User: The target is an IrrE N-terminal-like domain-containing protein from Ligilactobacillus.

Target sequence: MERIFQTIDHLKARNAAYDPITLCKHLDIDILHLELGDILGFKTNFYGVSLIYVNQLLSPATARFIVAHELGHILLHQGIQPLFTQYLAHDHFISQFENEANQFAIILLLCNYYLTYRYEEAPEQLMEQIGLPTELRPLFLDTFEQLVENKQRLLHLLT

Starting minibinder sequence: FLTLDEALAEADEIIAVKVADVRRNVGEEDAPRVIREVVKEVMTKMAKLGVRDDKERKRVEAQ

Folding the sequences together gives this model.
Amino acid sequence: MERIFQTIDHLKARNAAYDPITLCKHLDIDILHLELGDILGFKTNFYGVSLIYVNQLLSPATARFIVAHELGHILLHQGIQPLFTQYLAHDHFISQFENEANQFAIILLLCNYYLTYRYEEAPEQLMEQIGLPTELRPLFLDTFEQLVENKQRLLHLLT
Amino acid sequence: FLTLDEALAEADEIIAVKVADVRRNVGEEDAPRVIREVVKEVMTKMAKLGVRDDKERKRVEAQ
Repeated sequence: MERIFQTIDHLKARNAAYDPITLCKHLDIDILHLELGDILGFKTNFYGVSLIYVNQLLSPATARFIVAHELGHILLHQGIQPLFTQYLAHDHFISQFENEANQFAIILLLCNYYLTYRYEEAPEQLMEQIGLPTELRPLFLDTFEQLVENKQRLLHLLT
Repeated sequence: FLTLDEALAEADEIIAVKVADVRRNVGEEDAPRVIREVVKEVMTKMAKLGVRDDKERKRVEAQ
């Protein structure tokens, strides 16, 4: 989690923003909306070109979550080679990278929410505000509990 | 029919060939811009193809 906080600190310091769409613009990352069937989104990084593809059927809130998730992969998982990922077709390692990207998205979007609004809402309403996919509710609650335990670190991001 | 994953893997090969050609034929000043457009064009086309093929495969399997 500290690595996620450090990454978000650097993003704010350099871009003065937590909104993932604004961050992608500043980082020269194109966001493309396509019909992706059952896939929510993916990213590519070839020859210094970074692209994020988002399923065009997603609500605006969920699309924003998916952009934040893919941005997490770009920022936290640099150097993950396609061949390395292919050989590590163990659900544990793949799930770890996905959980980190999901936690990054949750924390980034909560920072964006709290910077925008001045009151706290119940966790259920926060999940809706950040466009959280339903499958990720357990991860959100665990992440939220960890943020409460690290409140001073979170307050530092908001200043 | 290609799966989405197979289509995206084929895109990588196509991009590598096209980038090598760009580097040989386009000046260093313009190459990054041209490479960006090539990557975007090929990835988007292959993603669309993979999604279309996946839908057709599922339709045939449901029969």

All structures and binding effects here are computed, and would take experiments to confirm.

The first step makes the binder edits R36->N and K55->Y. R36 forms salt bridges with target D28 and D30, hydrogen-bonds to the D28 backbone and rests against V49, while K55 pairs with target E35. What happens?

Advisor: The step is predicted to be strongly deleterious. No reliable binding arrangement emerges, so the new contacts are unknown. Both edits remove a positive charge facing acidic target residues, a likely cause. The starting design remains the running best.

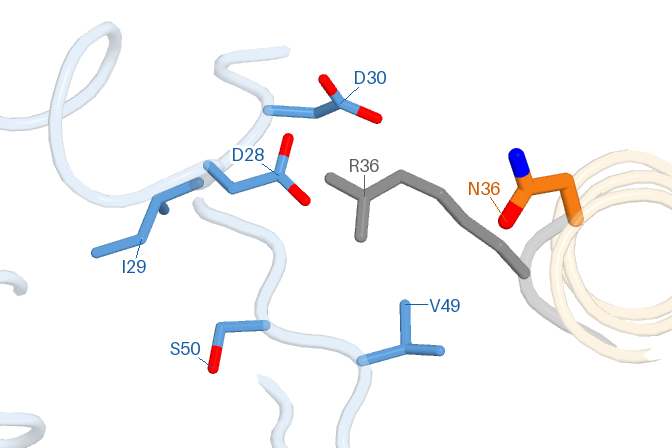
R36->N overlaid on the earlier pose, with the old side chain gray, the new one orange, and target residues including D28, D30 and V49 blue. These views use one predicted model apiece and draw its polar contacts as dashes; the discussion ignores those that don't recur across predictions.

User: What about V19->T with K40->D? V19, on the binder's first helix, touches target Y47. K40, on the second, pairs with target D30 and lies against L32.

Advisor: Affinity is expected to fall sharply, and both edits are dropped. The binder cannot be placed with confidence. Aspartate would plausibly repel target D30, and threonine makes a hydrophobic contact more polar.

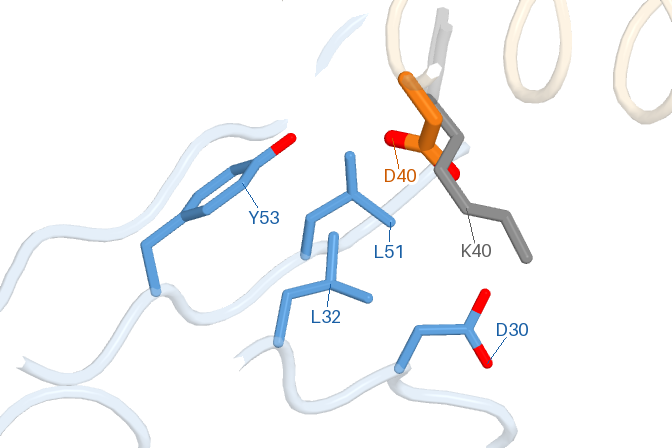
K40->D overlaid on the earlier pose, near target D30 and L32.

User: Next come V19->I and T44->F. V19 meets target Y47, while binder T44 touches target L34 and hydrogen-bonds to Y53.

Advisor: These are predicted to be deleterious and are not kept. I19 still meets target Y47 and F44 touches target L34, but the hydrogen bonds vanish. The binder shifts, bringing A47 onto target L34 and pulling L4 and L8 off target I39 and F42. The bulky ring may fit poorly where a small polar group sat.

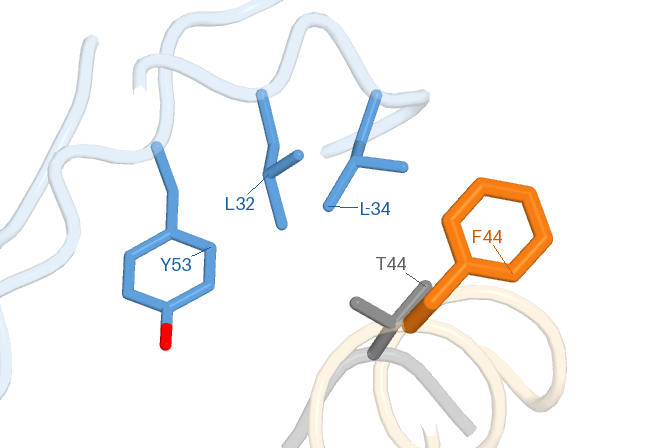
T44->F beside target L32, L34 and Y53.

User: How do I35->F and V51->K fare? I35 only grazes target Y47 and V49, and V51 sits against target E35 and L36.

Advisor: They are expected to reduce affinity greatly and are discarded. With no dependable model of the complex, I can only suggest that phenylalanine crowds its surroundings or that lysine suits target L36 poorly, despite the acidic E35 nearby.

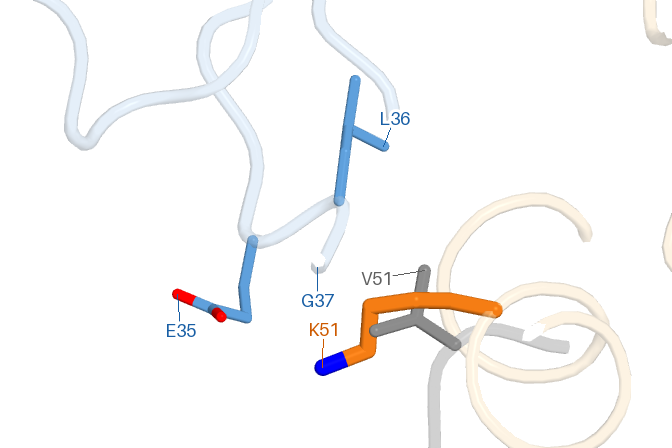
V51->K beside target E35, L36 and G37.

User: Suppose R36->Y and K40->E replace the residues that form salt bridges with target D28 and D30.

Advisor: A strongly deleterious effect is predicted, with no trustworthy pose, so the running best stands. The acidic patch loses both positive partners and faces a new negative charge, which probably turns attraction into repulsion.

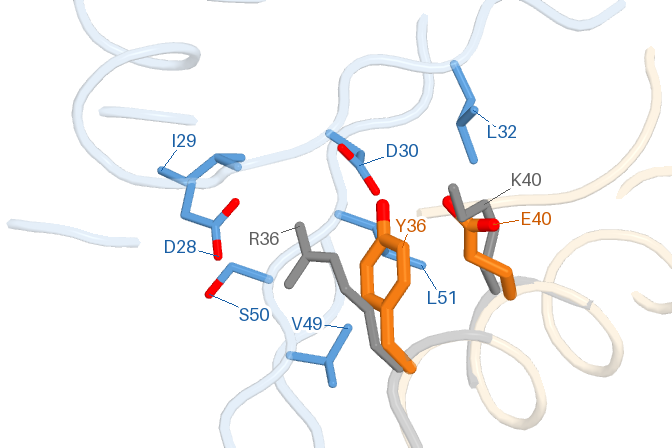
R36->Y and K40->E overlaid on the earlier pose, near target D28, D30 and L32.

User: And R36->A with V51->S? R36 engages target D28, D30 and V49, and V51 contacts target E35 and L36.

Advisor: This pair is expected to reduce affinity severely and is set aside. Where the binder would sit is uncertain. The smaller side chains presumably give up charge pairing at one site on the second helix and hydrophobic contact at another.

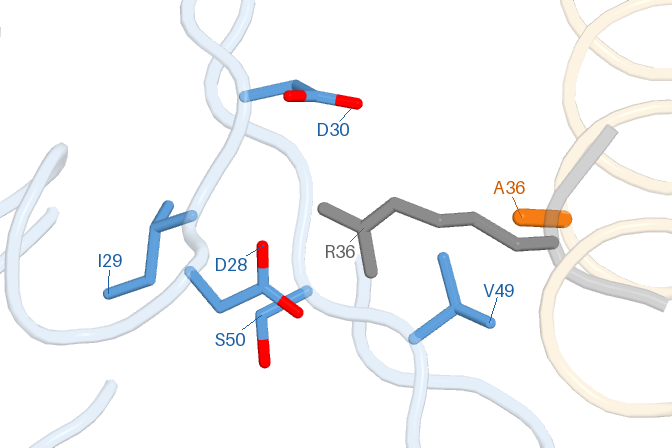
R36->A overlaid on the earlier pose, near target D28, D30 and V49.

User: What follows from I15->V and R36->P? I15 leans on target Y47, and R36 bridges target D28 and D30.

Advisor: The step is predicted to be deleterious and is not carried forward. V15 keeps target Y47, and P36 touches target V49 but makes no salt bridges. Binder K48 gains target L34, while M43 loses target Y53. The missing charge pairs probably matter, though the contacts don't explain why a variant with proline, usually a helix breaker, suffers less than the earlier ones lacking R36.

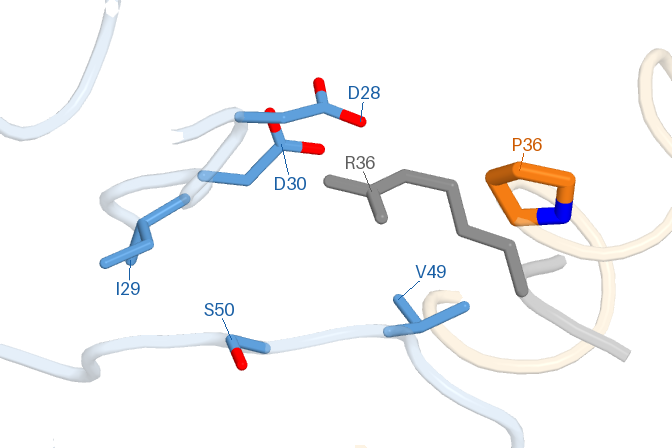
R36->P beside target D28, D30 and V49.

User: Consider L4->Y and A47->Q. L4 rests on target I39, and A47 lies just within reach of target L34 and F42.

Advisor: A large loss of affinity is expected, so neither is retained. No convincing complex is modelled. Both replacements are larger and more polar, and may be hard to accommodate against this hydrophobic surface.

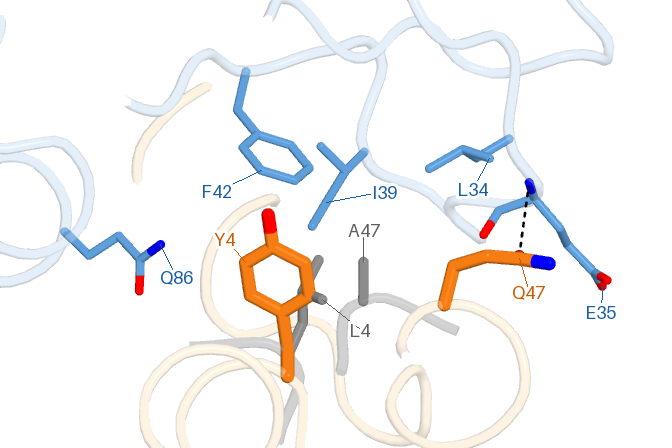
L4->Y and A47->Q with target L34, I39 and F42.

User: What about L8->F and D12->L? L8 touches target F42, and D12 touches target F46.

Advisor: Together they are predicted to be neutral, leaving the running best unchanged. F8 reaches target L36, I39 and F42, and L12 meets target F46 and L83. However, the binder shifts, and L4 and I15 lose target I39 and Y47. The hydrophobic gains and losses seem to cancel.

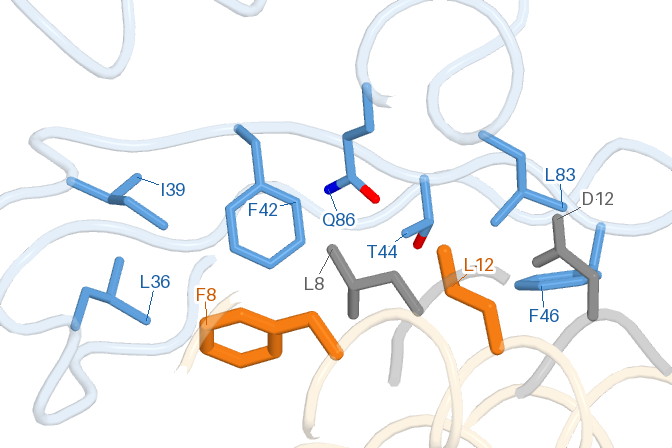
L8->F and D12->L among target L36, I39, F42, F46 and L83.

User: Now take L4->K and A16->F. L4 contacts target I39, while A16 only brushes target Y47.

Advisor: Expected affinity is about the same, and the edits are not adopted. K4 still lies against target I39, perhaps because lysine's hydrocarbon stem can stand in for leucine, and F16 hardly engages target Y47. Elsewhere, binder A47 takes over from L8 on target F42, and binder D54 approaches the similarly charged target D38.

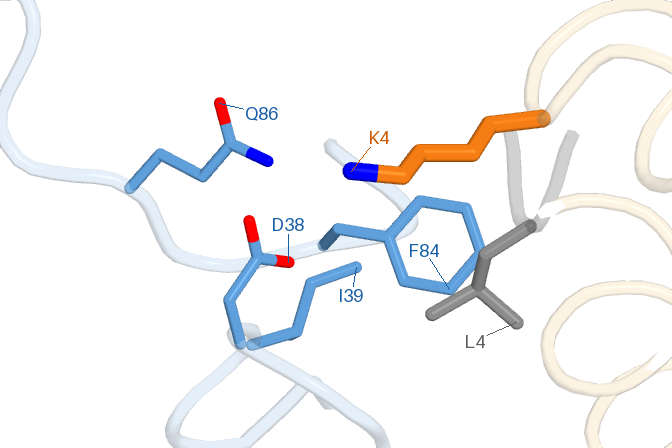
L4->K beside target D38, I39 and F84.

User: How about R36->V and V39->M? Both old residues touch target V49, and R36 also pairs with target D28 and D30.

Advisor: The prediction is strongly deleterious, so the starting design is still the running best. The pose is too uncertain to read. Valine cannot replace the salt bridges, a likely cost, and the longer methionine may add crowding.

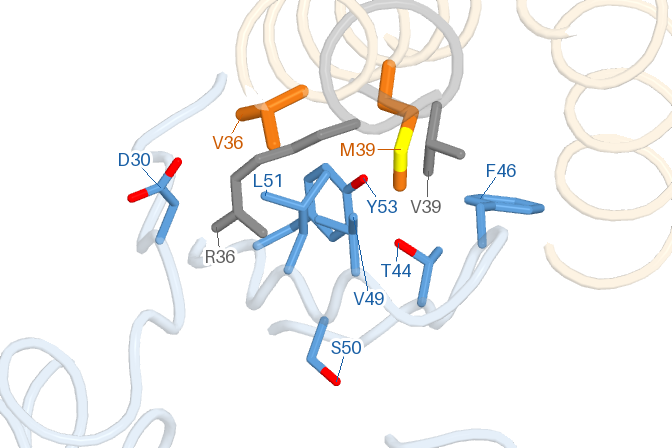
R36->V and V39->M with target D30, F46, V49 and L51.

User: What do D12->E and I15->V do? D12 sits against target F46, and I15 against target Y47.

Advisor: They are predicted to be beneficial, and this variant becomes the running best. E12 and V15 keep the same aromatic partners. Binder T44 and K48 gain packing against target Y53 and L34 respectively, while L4 loses target I39 and M43 loses target Y53. Glutamate's extra length may suit target F46, but the contacts give no clear explanation, and neither edit can be credited alone.

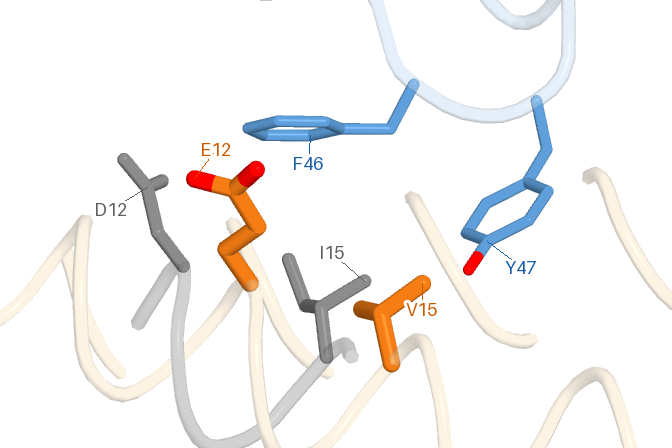
D12->E and I15->V beside target F46 and Y47.

User: From there, what about D5->T and V39->Y? D5 touches target F84, and V39 touches target V49.

Advisor: This step is expected to reduce affinity and is dropped. T5 meets target Y87 instead, while Y39 hydrogen-bonds to target T44 and contacts F46, V49 and L51. Yet binder V15, M43 and T44 lose packing against target Y47, L51 and Y53 respectively. Tyrosine may win its contacts at its neighbours' expense, and losing D5 could also contribute.

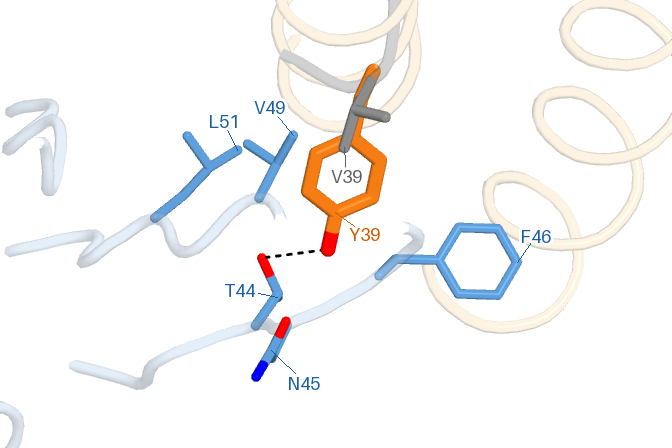
V39->Y among target T44, F46, V49 and L51.

User: Next are V15->I and A16->V. V15 contacts target Y47, which A16 scarcely reaches.

Advisor: The pair is expected to enhance affinity and joins E12 in the running best. The restored I15 touches target F46 and Y47, and V16 also meets target F46. A little more hydrophobic bulk probably covers these rings more fully.

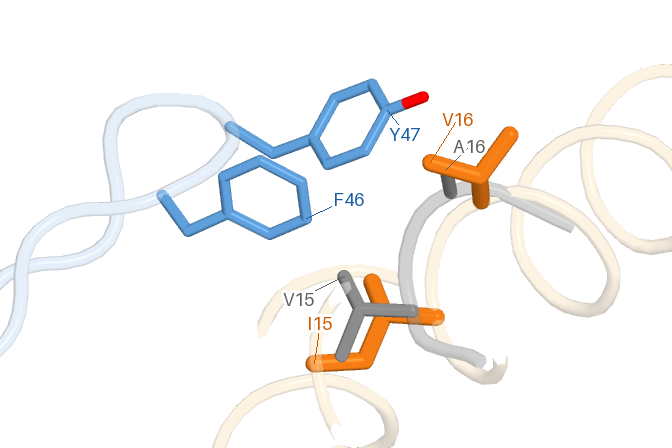
V15->I and A16->V beside target F46 and Y47.

User: What happens with R36->N and T44->L? Here R36 pairs with target D30, hydrogen-bonds to the D28 backbone and touches V49. Binder T44 contacts target L34 and hydrogen-bonds to Y53.

Advisor: These edits are predicted to be highly deleterious and are left behind. No credible placement results. Asparagine lacks arginine's charge and reach, and leucine lacks threonine's hydroxyl, so two polar anchors are probably weakened at once.

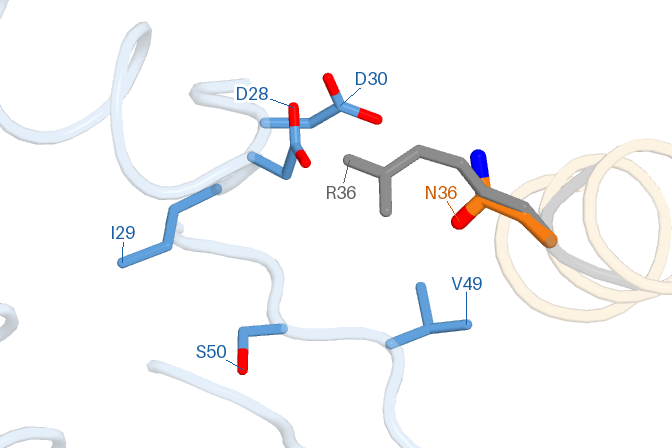
R36->N overlaid on the earlier pose, near target D28, D30 and V49.

User: And M43->F with V51->I? M43 lies against target T44, F46 and L51, and V51 against target L36.

Advisor: A beneficial effect is predicted, and both enter the running best. F43 and I51 keep the same partners, although binder T44 loses packing against target Y53 and K48 leaves target L34. The larger hydrophobic side chains may fill the existing sites more snugly, but the contacts alone don't account for the gain.

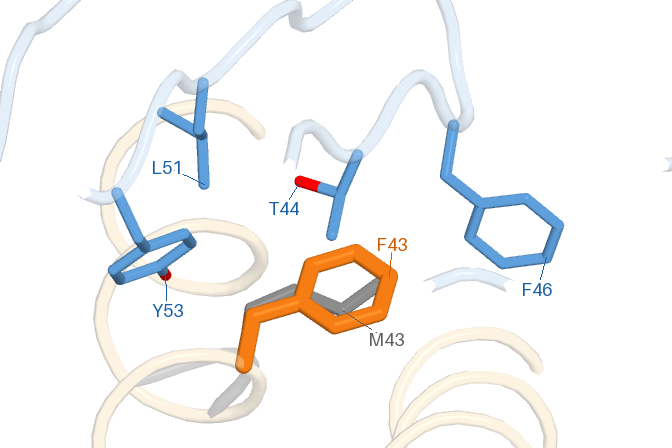
M43->F among target T44, F46, L51 and Y53.

User: How do L8->Y and F43->T compare? L8 touches target F42 and F84, and F43 touches target T44, F46 and L51.

Advisor: They are expected to reduce affinity sharply, so the running best holds. Y8 moves to target T44, F46 and P82, while T43 contacts target T44, L51 and Y53 but not F46. Binder L4, V16 and T44 lose target F42, F46 and L34 respectively. Redistributing bulk and adding hydroxyls likely disrupts the hydrophobic centre of the interface.

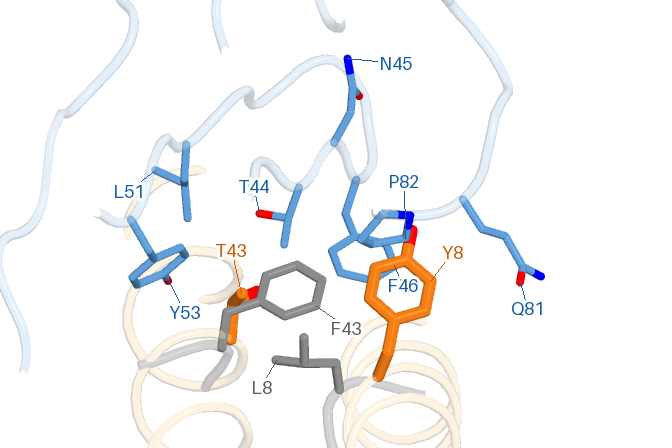
L8->Y and F43->T with target T44, F46, L51 and P82.

User: What about L4->H and E12->I? L4 rests on target F42 and T85, and E12 on target F46 and F84.

Advisor: The step is predicted to be strongly deleterious, and neither edit is kept. No reliable pose is available to explain it. Histidine may suit target F42 poorly, or branched isoleucine may fit badly. Polarity alone seems insufficient, since variants carrying K4 or L12 were predicted to be neutral.

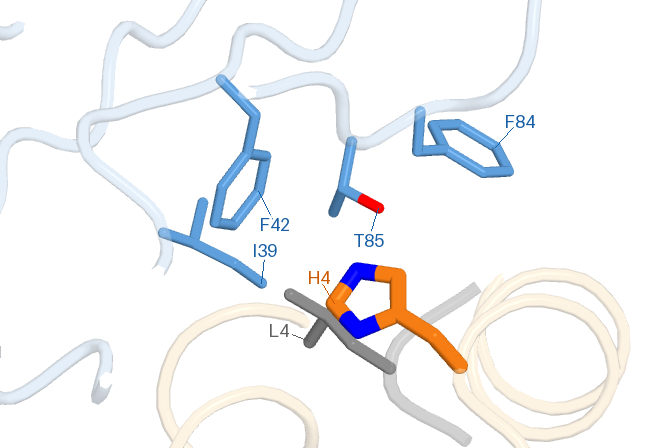
L4->H overlaid on the earlier pose, near target F42, F84 and T85.

User: Which design comes out best, and what does this target want from a binder?

Advisor: The overall best is: FLTLDEALAEAEEIIVVKVADVRRNVGEEDAPRVIREVVKEVFTKMAKLGIRDDKERKRVEAQ

It carries D12->E, A16->V, M43->F and V51->I. Its interface is modelled with confidence, and its predicted affinity is far better than that of the starting design.

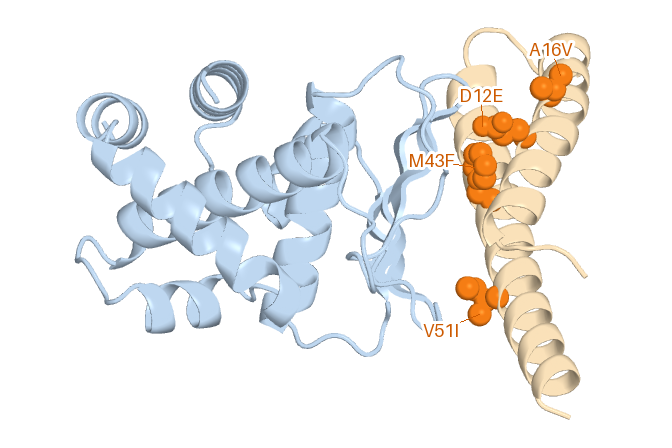
The whole final complex, with the target pale blue, the binder pale orange and the side chains that differ from the start as orange spheres.

The predictions favor a hydrophobic centre flanked by polar anchors. On the binder's first helix, L4 and L8 cover target F42, while the aliphatic I15, V16 and V19 gather around target F46 and Y47. E12 lies against target F46 and F84, and D5 hydrogen-bonds to the target loop at F84 and T85. On the second helix, a compact V39 meets target V49, an aromatic F43 covers the target strand residues T44, F46 and L51, and I51 meets target L36.

Around that centre, they favor positive side chains facing the target's acids: R36 and K40 at target D28 and D30, K55 at target E35, and K58 at target D38. Binder T44 supplies hydrogen bonds to target Y53.

Because the edits come in pairs, individual effects remain inferences. Still, every variant that replaces binder R36, K40 or T44 is predicted to lose affinity. The predictions also argue against acidic residues at binder position 40, larger ones at 39, and polar ones at 43 or 51. They favor modest enlargement of existing contacts, with the salt bridges and hydrogen bonds left intact.